The surface covered by this nanobody lies on a glycine reductase complex protein from Vescimonas. It combines exposed loops, neighboring helices and both ends of the target chain, offering a mixture of nonpolar side chains, charges and accessible backbone. All structures and binding effects described here are predicted by computation, and none has been measured.

Target sequence: MYLIVTNNPMAAKEFAGQGEVRLYPEDTYREILVRARDLVYIGHRLCNHPLYGSLRPHETPYRTVVLSDRPQTPDEEECLIMSEAITRIDTFTPPDRAKMPQRILEDYQMIDCSLVRNTFAF

Starting nanobody: QVQLAESGGGLVQAGGSLRLSCAASGRNFFIDLMGWFRQAPGKERDFVAGIERALGSTYYADSVKGRFTITRDNYKNTLYLQMDSLKPEDTAVYYCKGRVFDSDTLEEYDVWGQGTLVTVSS

Predicted structure:
Amino acid sequence: MYLIVTNNPMAAKEFAGQGEVRLYPEDTYREILVRARDLVYIGHRLCNHPLYGSLRPHETPYRTVVLSDRPQTPDEEECLIMSEAITRIDTFTPPDRAKMPQRILEDYQMIDCSLVRNTFAF
Amino acid sequence: QVQLAESGGGLVQAGGSLRLSCAASGRNFFIDLMGWFRQAPGKERDFVAGIERALGSTYYADSVKGRFTITRDNYKNTLYLQMDSLKPEDTAVYYCKGRVFDSDTLEEYDVWGQGTLVTVSS
């Protein structure tokens, strides 16, 4: 079973069968990465790269991080992956959700779900 | 770009065993899923076995359950397939596949090895 940290309500519904879903619908992309980083820091293992599908991370407001459901000894390389991911997204201006139509938000939610599915399937 | 190199194929009698290896090489990459596929002459490439990075969860095609064992050494970036109780219908070219995230370019892609031939004689 997995631990899924997301601000995407569509992902929370779709992946509920994969484990515990922690939905934070008011979180920014960055705040989701910070929550996931803190879990990796206490030993949760990283199942997908936090910047998947993110050639341009400033374009989407949504992020879903898939972790192991139980902590182990923290993994130094994965800790670095999370800290470097946050540093990298800080070089971009985040999207303003308040200016985005609901249909556009839903499209980004669907895209996020499609990318997260790659974590669970060949 | 990440490269996968298979080894360990060969000719074996029915009931025998082989161990395939797949070594991943490259720089600044993250592989979340690795797996084995096979292609018999005149057939499509079929899934054999997969292993997830974080939990080490394994997946097997029904035709190989109980006979094949997939393992992964994340330190060596090497995937293994132990094949026991081999049957003539296991004869195929075996391919290693990895789902790769390139941390430098933020690109995701699938990578395939060149294949290794397994022949099981009756």
């Amino acid at each position: 079973m997995y631990l899924i940290v997301t601000n995407n309500p569509m992902a929370a519904k779709e992946f509920a069968g994969q484990g515990e879903v922690r939905l934070y619908p008011e979180d920014t992309y960055r705040e989701i990465l910070v929550r996931a980083r803190d879990l990796v820091y206490i030993g949760h293992r990283l199942c997908n790269h936090p910047l998947y599908g993110s050639l341009r991370p400033h374009e989407t407001p949504y992020r879903t991080v898939v972790l192991s459901d139980r902590p182990q000894t923290p993994d130094e390389e994965e800790c670095l992956i999370m800290s470097e991911a946050i540093t990298r997204i800080d070089t971009f201006t985040p999207p303003d959700r308040a200016k985005m139509p609901q249909r556009i938000l839903e499209d980004y939610q669907m895209i996020d779900c499609s990318l997260v599915r790659n974590t669970f399937a060949f | 770009q990440v490269q996968l190199a298979e080894s360990g194929g060969g000719l074996v009698q029915a009931g025998g065993s082989l161990r395939l290896s797949c070594a991943a090489s490259g720089r600044n990459f993250f592989i979340d899923l690795m797996g084995w596929f096979r292609q018999a002459p005149g057939k499509e490439r079929d899934f054999v076995a997969g292993i997830e990075r974080a939990l080490g969860s394994t997946y097997y095609a029904d035709s190989v359950k109980g006979r094949f064992t997939i393992t992964r050494d994340n330190y060596k970036n090497t995937l293994y397939l132990q094949m026991d109780s081999l049957k003539p219908e296991d004869t195929a070219v075996y391919y290693c596949k990895g789902r790769v995230f390139d941390s430098d370019t933020l690109e995701e892609y699938d990578v395939w090895g060149q294949g290794t031939l397994v022949t099981v004689s009756s």

Residues are numbered sequentially along each chain, not by an antibody scheme. At the outset, CDR1 reaches the target's Leu46 to His49 loop and its terminal Phe122, CDR2 meets the target's N-terminus and Glu78, and CDR3 lies around target Tyr52 and Arg88. Every mutation is in the binder, and each mutant is built on and compared with the template, the best design so far.

The first mutant, p.Phe101Asn, replaces a CDR3 ring that rests against target His49, Leu51 and Tyr52. It is computed to be strongly unfavorable. No reliable bound arrangement emerges, so its contacts cannot be described, but a small polar amide is probably a poor substitute for that broad nonpolar surface.

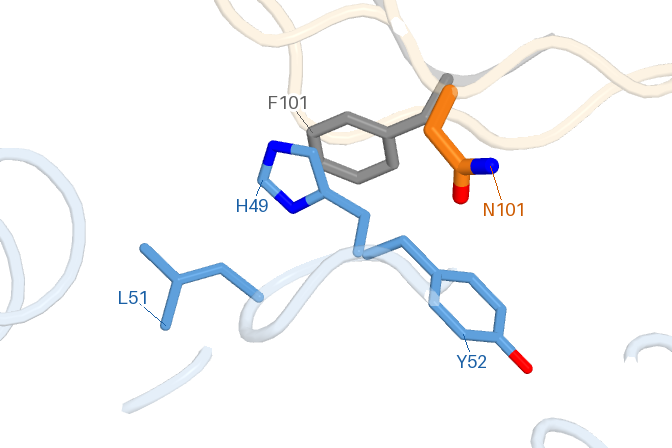
The p.Phe101Asn site beside target His49, Leu51 and Tyr52, with the old side chain gray, the new one orange and target residues blue. These views use one predicted model apiece and draw its polar contacts as dashes; the discussion ignores those that don't recur across predictions.

Next, p.Phe30Val, p.Asp32Glu and p.Glu52His come together. In CDR1, Phe30 lies against target Leu46 through His49 and Ile81, while Asp32 grazes target Cys47 and Thr119; CDR2's Glu52 meets target Tyr2. A much weaker binder is expected. The complex cannot be modelled with confidence, and no single mutation can be blamed.

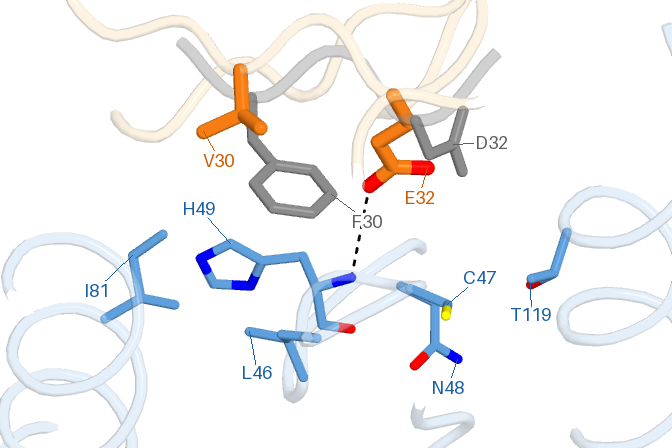
Mutations p.Phe30Val and p.Asp32Glu near target Leu46 through His49, Ile81 and Thr119.

The pair p.Leu33Asn and p.Glu108Tyr changes a CDR1 leucine touching target Ala121 and Phe122, and a CDR3 glutamate that contacts target Tyr52 and hydrogen-bonds to the Gly53 backbone. It is computed to be favorable and becomes the template. Binder Asn33 and Tyr108 keep the aromatic contacts and hydrogen-bond to the backbones of target Ala121 and His49, respectively. Either bond may help, as may a new contact between binder Tyr59 and target Phe122.

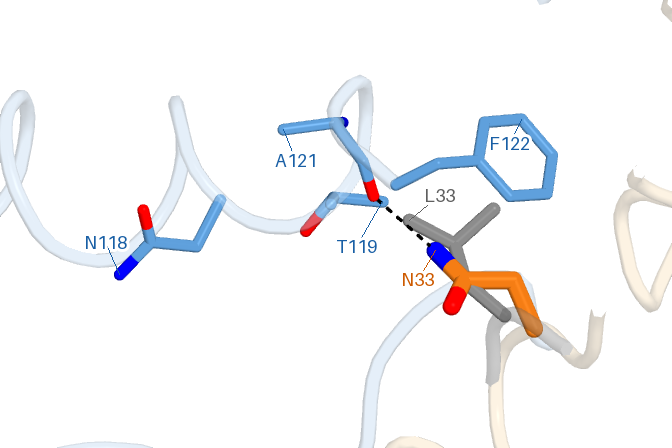
Mutation p.Leu33Asn with target Asn118, Thr119, Ala121 and Phe122.

In the framework, p.Lys97Ile replaces a lysine that now only brushes target Phe122. This mutant is expected to be a weaker binder. The isoleucine finds no lasting partner, and binder Arg99 stops packing against target Asn118, suggesting an indirect effect on CDR3.

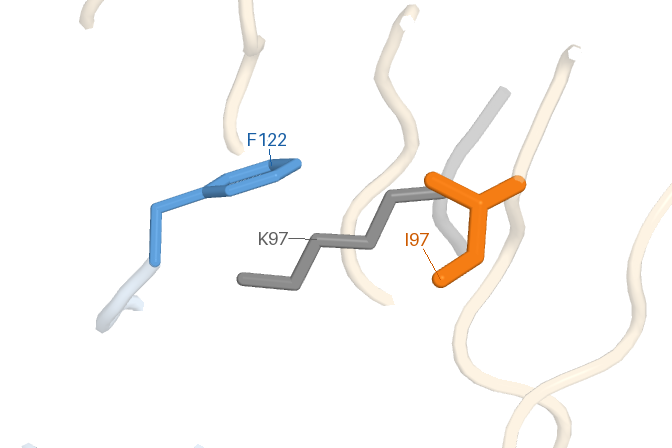
Mutation p.Lys97Ile with target Phe122.

Another mutant combines p.Glu52Ile and p.Tyr108Thr. Binder Glu52 lightly contacts target Tyr2 and Phe122, while Tyr108 engages target His49 and Tyr52. The combination is computed to be unfavorable. The isoleucine settles against target Phe122, but the threonine merely skims target Gly53, so the loss in CDR3 may outweigh the added packing.

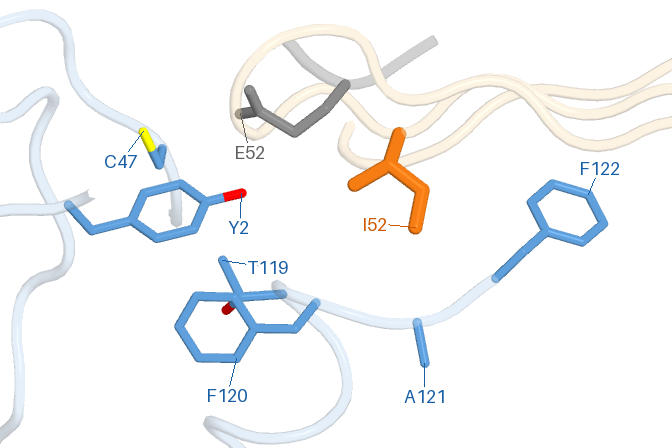
Mutation p.Glu52Ile among target Tyr2, Cys47 and Thr119 through Phe122.

Mutations p.Gly50Leu, p.Glu107Asp and p.Tyr108Phe alter the same tyrosine, along with a CDR2 glycine and a CDR3 glutamate that scarcely reach target Phe122 and Gly53, respectively. The result is expected to be a weaker binder. The leucine meets target Phe122 and the phenylalanine retains target Tyr52, but binder positions 33 and 108 both lose their hydrogen bonds to the target backbone. Nonpolar contact apparently does not compensate.

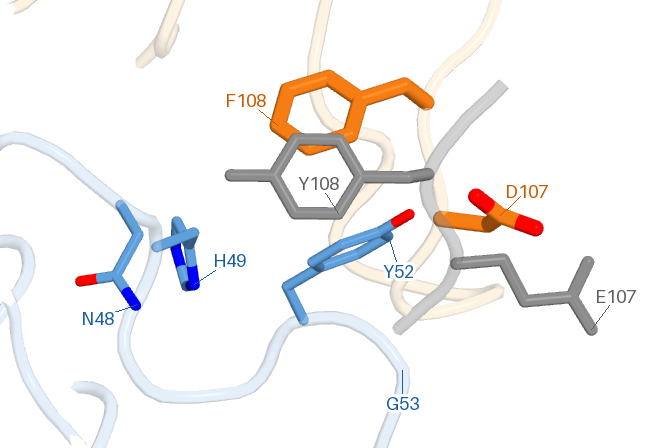
Mutations p.Tyr108Phe and p.Glu107Asp beside target Asn48, His49, Tyr52 and Gly53.

With p.Asn33Arg, the residue replaced bonds to the backbone of target Ala121 and leans on Phe122. A stronger binder is expected, and this mutant becomes the template. The arginine keeps the ring contact while hydrogen-bonding to the backbones of target Asn118, Thr119 and Ala121. Its long reach and multiple donors plausibly suit the carbonyls exposed where the target's helix ends.

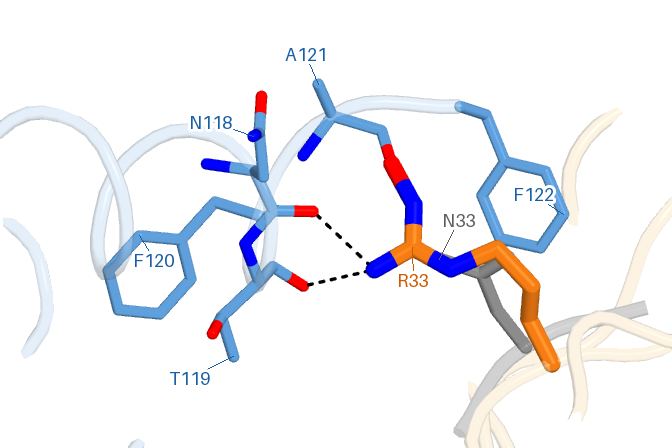
Mutation p.Asn33Arg with target Asn118 through Phe122.

Two rings are trimmed by p.Tyr59Ala and p.Tyr108Ala: one in CDR2 against target Phe122, the other engaging target His49 and Tyr52. The change is computed to be highly unfavorable. Binder Ala59 hardly reaches its partner, and Ala108 touches target Tyr52 without the hydrogen bond to His49. Loosening two separate parts of the interface together may explain the size of the effect.

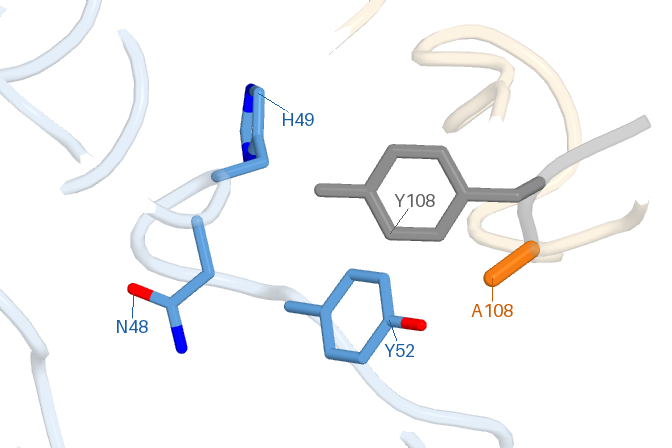
Mutation p.Tyr108Ala near target Asn48, His49 and Tyr52.

The set p.Phe30Ser, p.Leu55Gln and p.Tyr108Leu changes two binder rings that contact target His49, plus a CDR2 leucine nestled against target Met1, Tyr2 and Ser68. It is computed to be unfavorable. The serine has no stable contact, the glutamine keeps target Ser68 and bonds to the Met1 backbone, and the new leucine keeps only target Tyr52. Binder Arg33 also trades partners, so the cost may be spread across several sites.

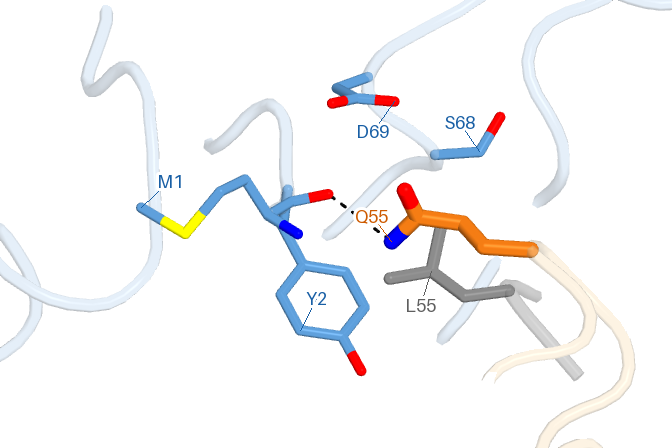
Mutation p.Leu55Gln with target Met1, Tyr2, Ser68 and Asp69.

In CDR2, p.Arg53Lys exchanges an arginine that both lies against target Glu78 and forms a salt bridge with it. The mutant is expected to be a far weaker binder. Lysine preserves the salt bridge but not the packing, and binder Glu52 loses contact with target Phe122. Arginine's flat guanidinium may matter beyond its charge, although these modest differences do not fully explain so large an effect.

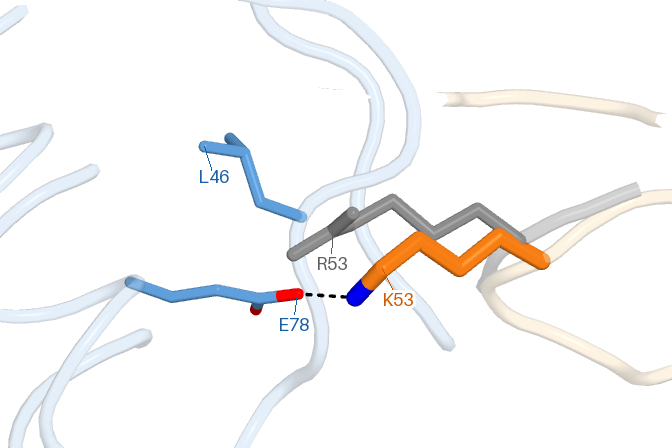
Mutation p.Arg53Lys beside target Leu46 and Glu78.

Mutations p.Phe30Arg and p.Tyr108Phe replace the ring touching target Leu46, Asn48, His49 and Ile81, and the tyrosine bonded to the target's His49 backbone. Together they are computed to be strongly unfavorable. The arginine turns to a salt bridge with target Glu78, while the phenylalanine rests on target Asn48 and His49 without a hydrogen bond. The new charge pair seemingly cannot repay what is surrendered.

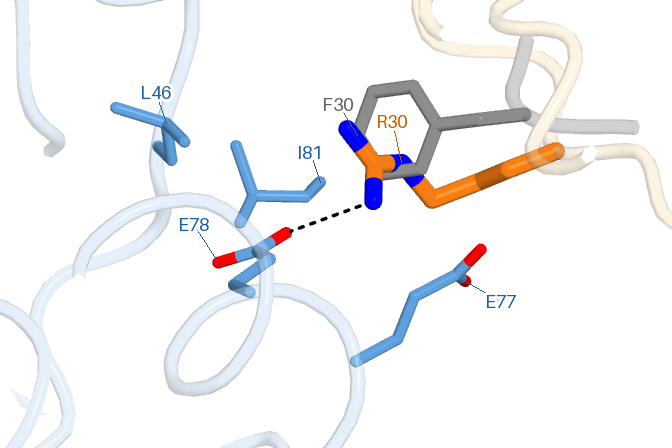
Mutation p.Phe30Arg, with the old binder overlaid on the new pose, near target Leu46, Glu77, Glu78 and Ile81.

The combination of p.Arg33Ala and p.Leu55Gly shortens the side chains that meet the target's C-terminal backbone and its N-terminal patch, respectively. A weaker binder is expected. The alanine still touches target Phe122 but makes no hydrogen bonds, and the glycine is almost out of reach of target Met1, Tyr2 and Ser68. A new bond from binder Ser57 to target Tyr2 may cushion these losses.

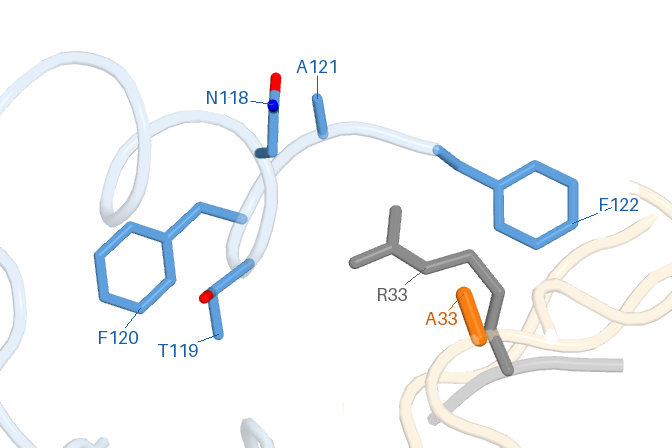
Mutation p.Arg33Ala with target Asn118 through Phe122.

On its own, p.Leu55Asp changes that same leucine against target Met1, Tyr2 and Ser68. It is computed to be very unfavorable. Aspartate only grazes target Ser68 and Gln72, and binder Phe30 slips away from target Leu46 and Asn48. A short charged group is probably costly on this largely nonpolar patch.

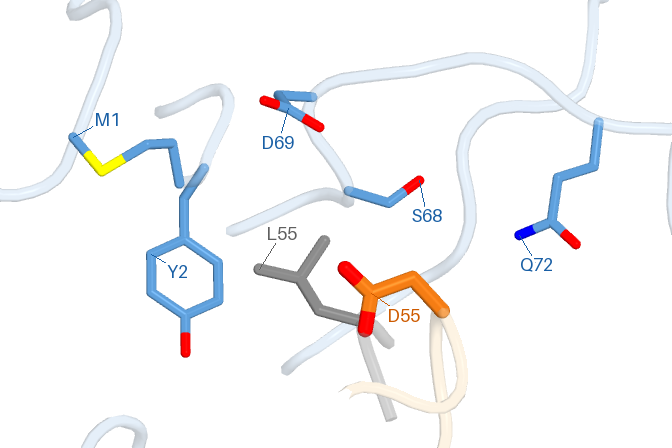
Mutation p.Leu55Asp among target Met1, Tyr2, Ser68, Asp69 and Gln72.

In p.Arg33Tyr with p.Gly50Ile, the outgoing arginine bonds to target Asn118, Thr119 and Ala121, and the glycine sits at the edge of target Phe122. This mutant is expected to be a much weaker binder. Tyrosine keeps the contact with target Phe122 but none of the backbone bonds, and isoleucine gains no steady partner. Lost hydrogen bonding is a likely cause, though added bulk at binder position 50 may contribute.

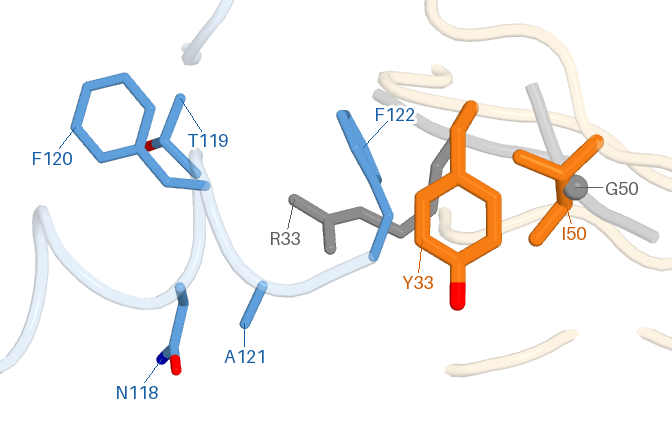
Mutations p.Arg33Tyr and p.Gly50Ile beside target Asn118 through Phe122.

The CDR3 mutation p.Arg99Ser replaces another arginine bonded to the backbone of target Asn118. Its effect is computed to be strongly unfavorable. Serine makes only glancing contact with target Ala121 and is presumably too short to supply the bond. A new link from binder Lys97 to the target's Phe122 backbone does not make up the difference.

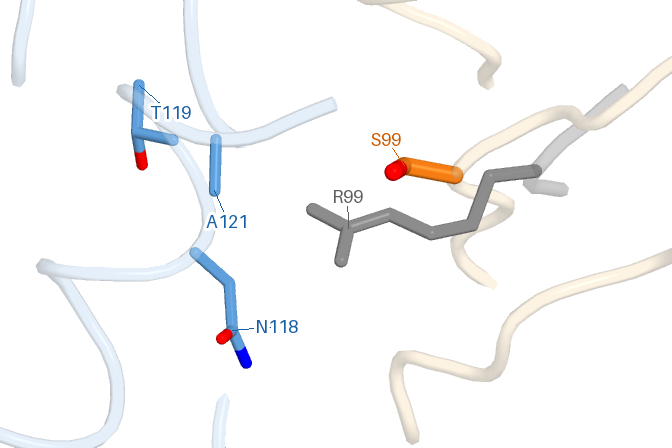
Mutation p.Arg99Ser with target Asn118, Thr119 and Ala121.

At the same position, p.Arg99Tyr puts a ring in place of the arginine bonded to target Asn118. The mutant is expected to be a weaker binder. Tyrosine lies against that asparagine without bonding to it, and binder Phe30 loses target Leu46, Asn48 and His49. Having enough length to maintain contact may be why tyrosine costs less than serine.

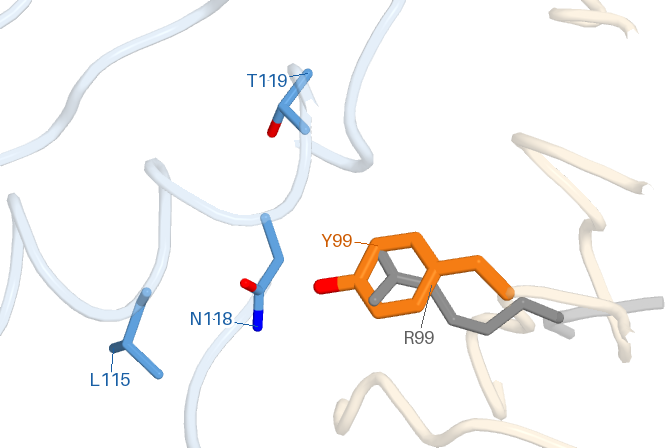
Mutation p.Arg99Tyr near target Leu115, Asn118 and Thr119.

Mutations p.Phe30His, p.Ser103Arg and p.Tyr108Ser arrive together. Binder Phe30 contacts target Leu46, Asn48, His49 and Ile81; CDR3's Ser103 bonds through its backbone to target Arg88; and binder Tyr108 engages target His49 and Tyr52. The set is computed to be favorable and becomes the template. The pose shifts: binder His30 hydrogen-bonds to target Glu77 and Glu78, while binder Arg103 lies along target Leu80 and Ile81 and forms a salt bridge with Glu84. The new serine touches target His49, and binder Arg53 gains a salt bridge to target Asp75. A better match to this acidic helix may outweigh the backbone bonds lost by binder Arg33, but no mutation can be credited alone.

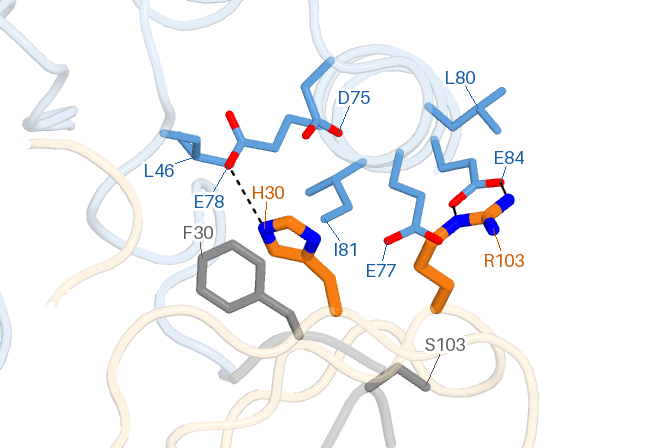
Mutations p.Phe30His and p.Ser103Arg with target Asp75, Glu77, Glu78, Leu80, Ile81 and Glu84.

The pair p.His30Phe and p.Arg103Leu puts nonpolar groups in place of the histidine bonded to target Glu77 and Glu78 and the arginine paired with target Glu84. A far weaker binder is expected. Both new side chains contact only target Ile81, and binder Phe101 loses target Leu46 and Ile81. This suggests that the shifted pose depends on polar partners for the helix's glutamates.

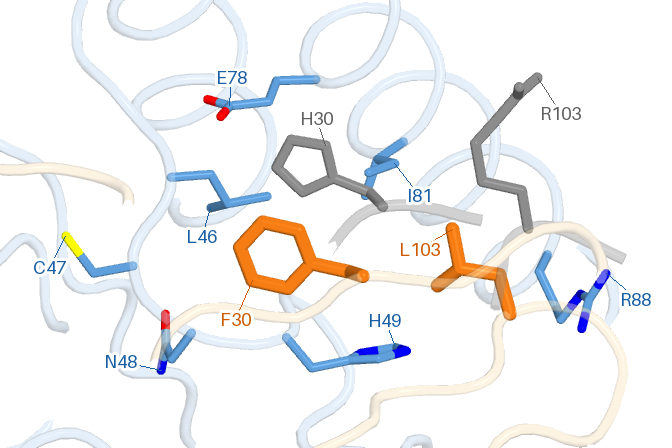
Mutations p.His30Phe and p.Arg103Leu near target Leu46 through His49, Glu78, Ile81 and Arg88.

The best design overall carries p.Phe30His, p.Leu33Arg, p.Ser103Arg and p.Glu108Ser relative to the starting nanobody, and it is expected to be a much stronger binder than that start.

Final sequence: QVQLAESGGGLVQAGGSLRLSCAASGRNFHIDRMGWFRQAPGKERDFVAGIERALGSTYYADSVKGRFTITRDNYKNTLYLQMDSLKPEDTAVYYCKGRVFDRDTLESYDVWGQGTLVTVSS

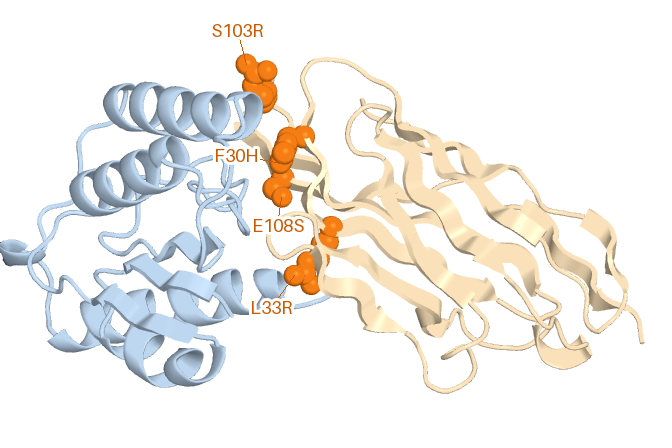
The whole final complex, with the target pale blue, the binder pale orange and side chains that differ from the start as orange spheres.

For this target, the predictions favor long hydrogen-bond donors facing the C-terminal backbone, supplied by binder Arg33 and Arg99, with binder Phe37, Phe47 and Tyr59 gathered around target Phe122. Along the acidic stretch from target Asp75 to Glu84, they favor binder Arg53 and the combination of His30 and Arg103. Nonpolar side chains are preferred at binder Leu55, against the target's N-terminus, and at binder Phe101, which ends up against target Leu46, Asn48, His49 and Ile81. Binder position 108 appears to depend on context, with tyrosine in the earlier pose and serine accommodated in the shifted one.

The same predictions argue against shortening the arginines, even to lysine at binder position 53, and against an acid at position 55 or a small polar group at 101. Bulk at binder position 50 appears only in mutants computed to be unfavorable, although it is never tested alone. Extra nonpolar contact is generally not predicted to pay when it comes at the expense of hydrogen bonds and salt bridges.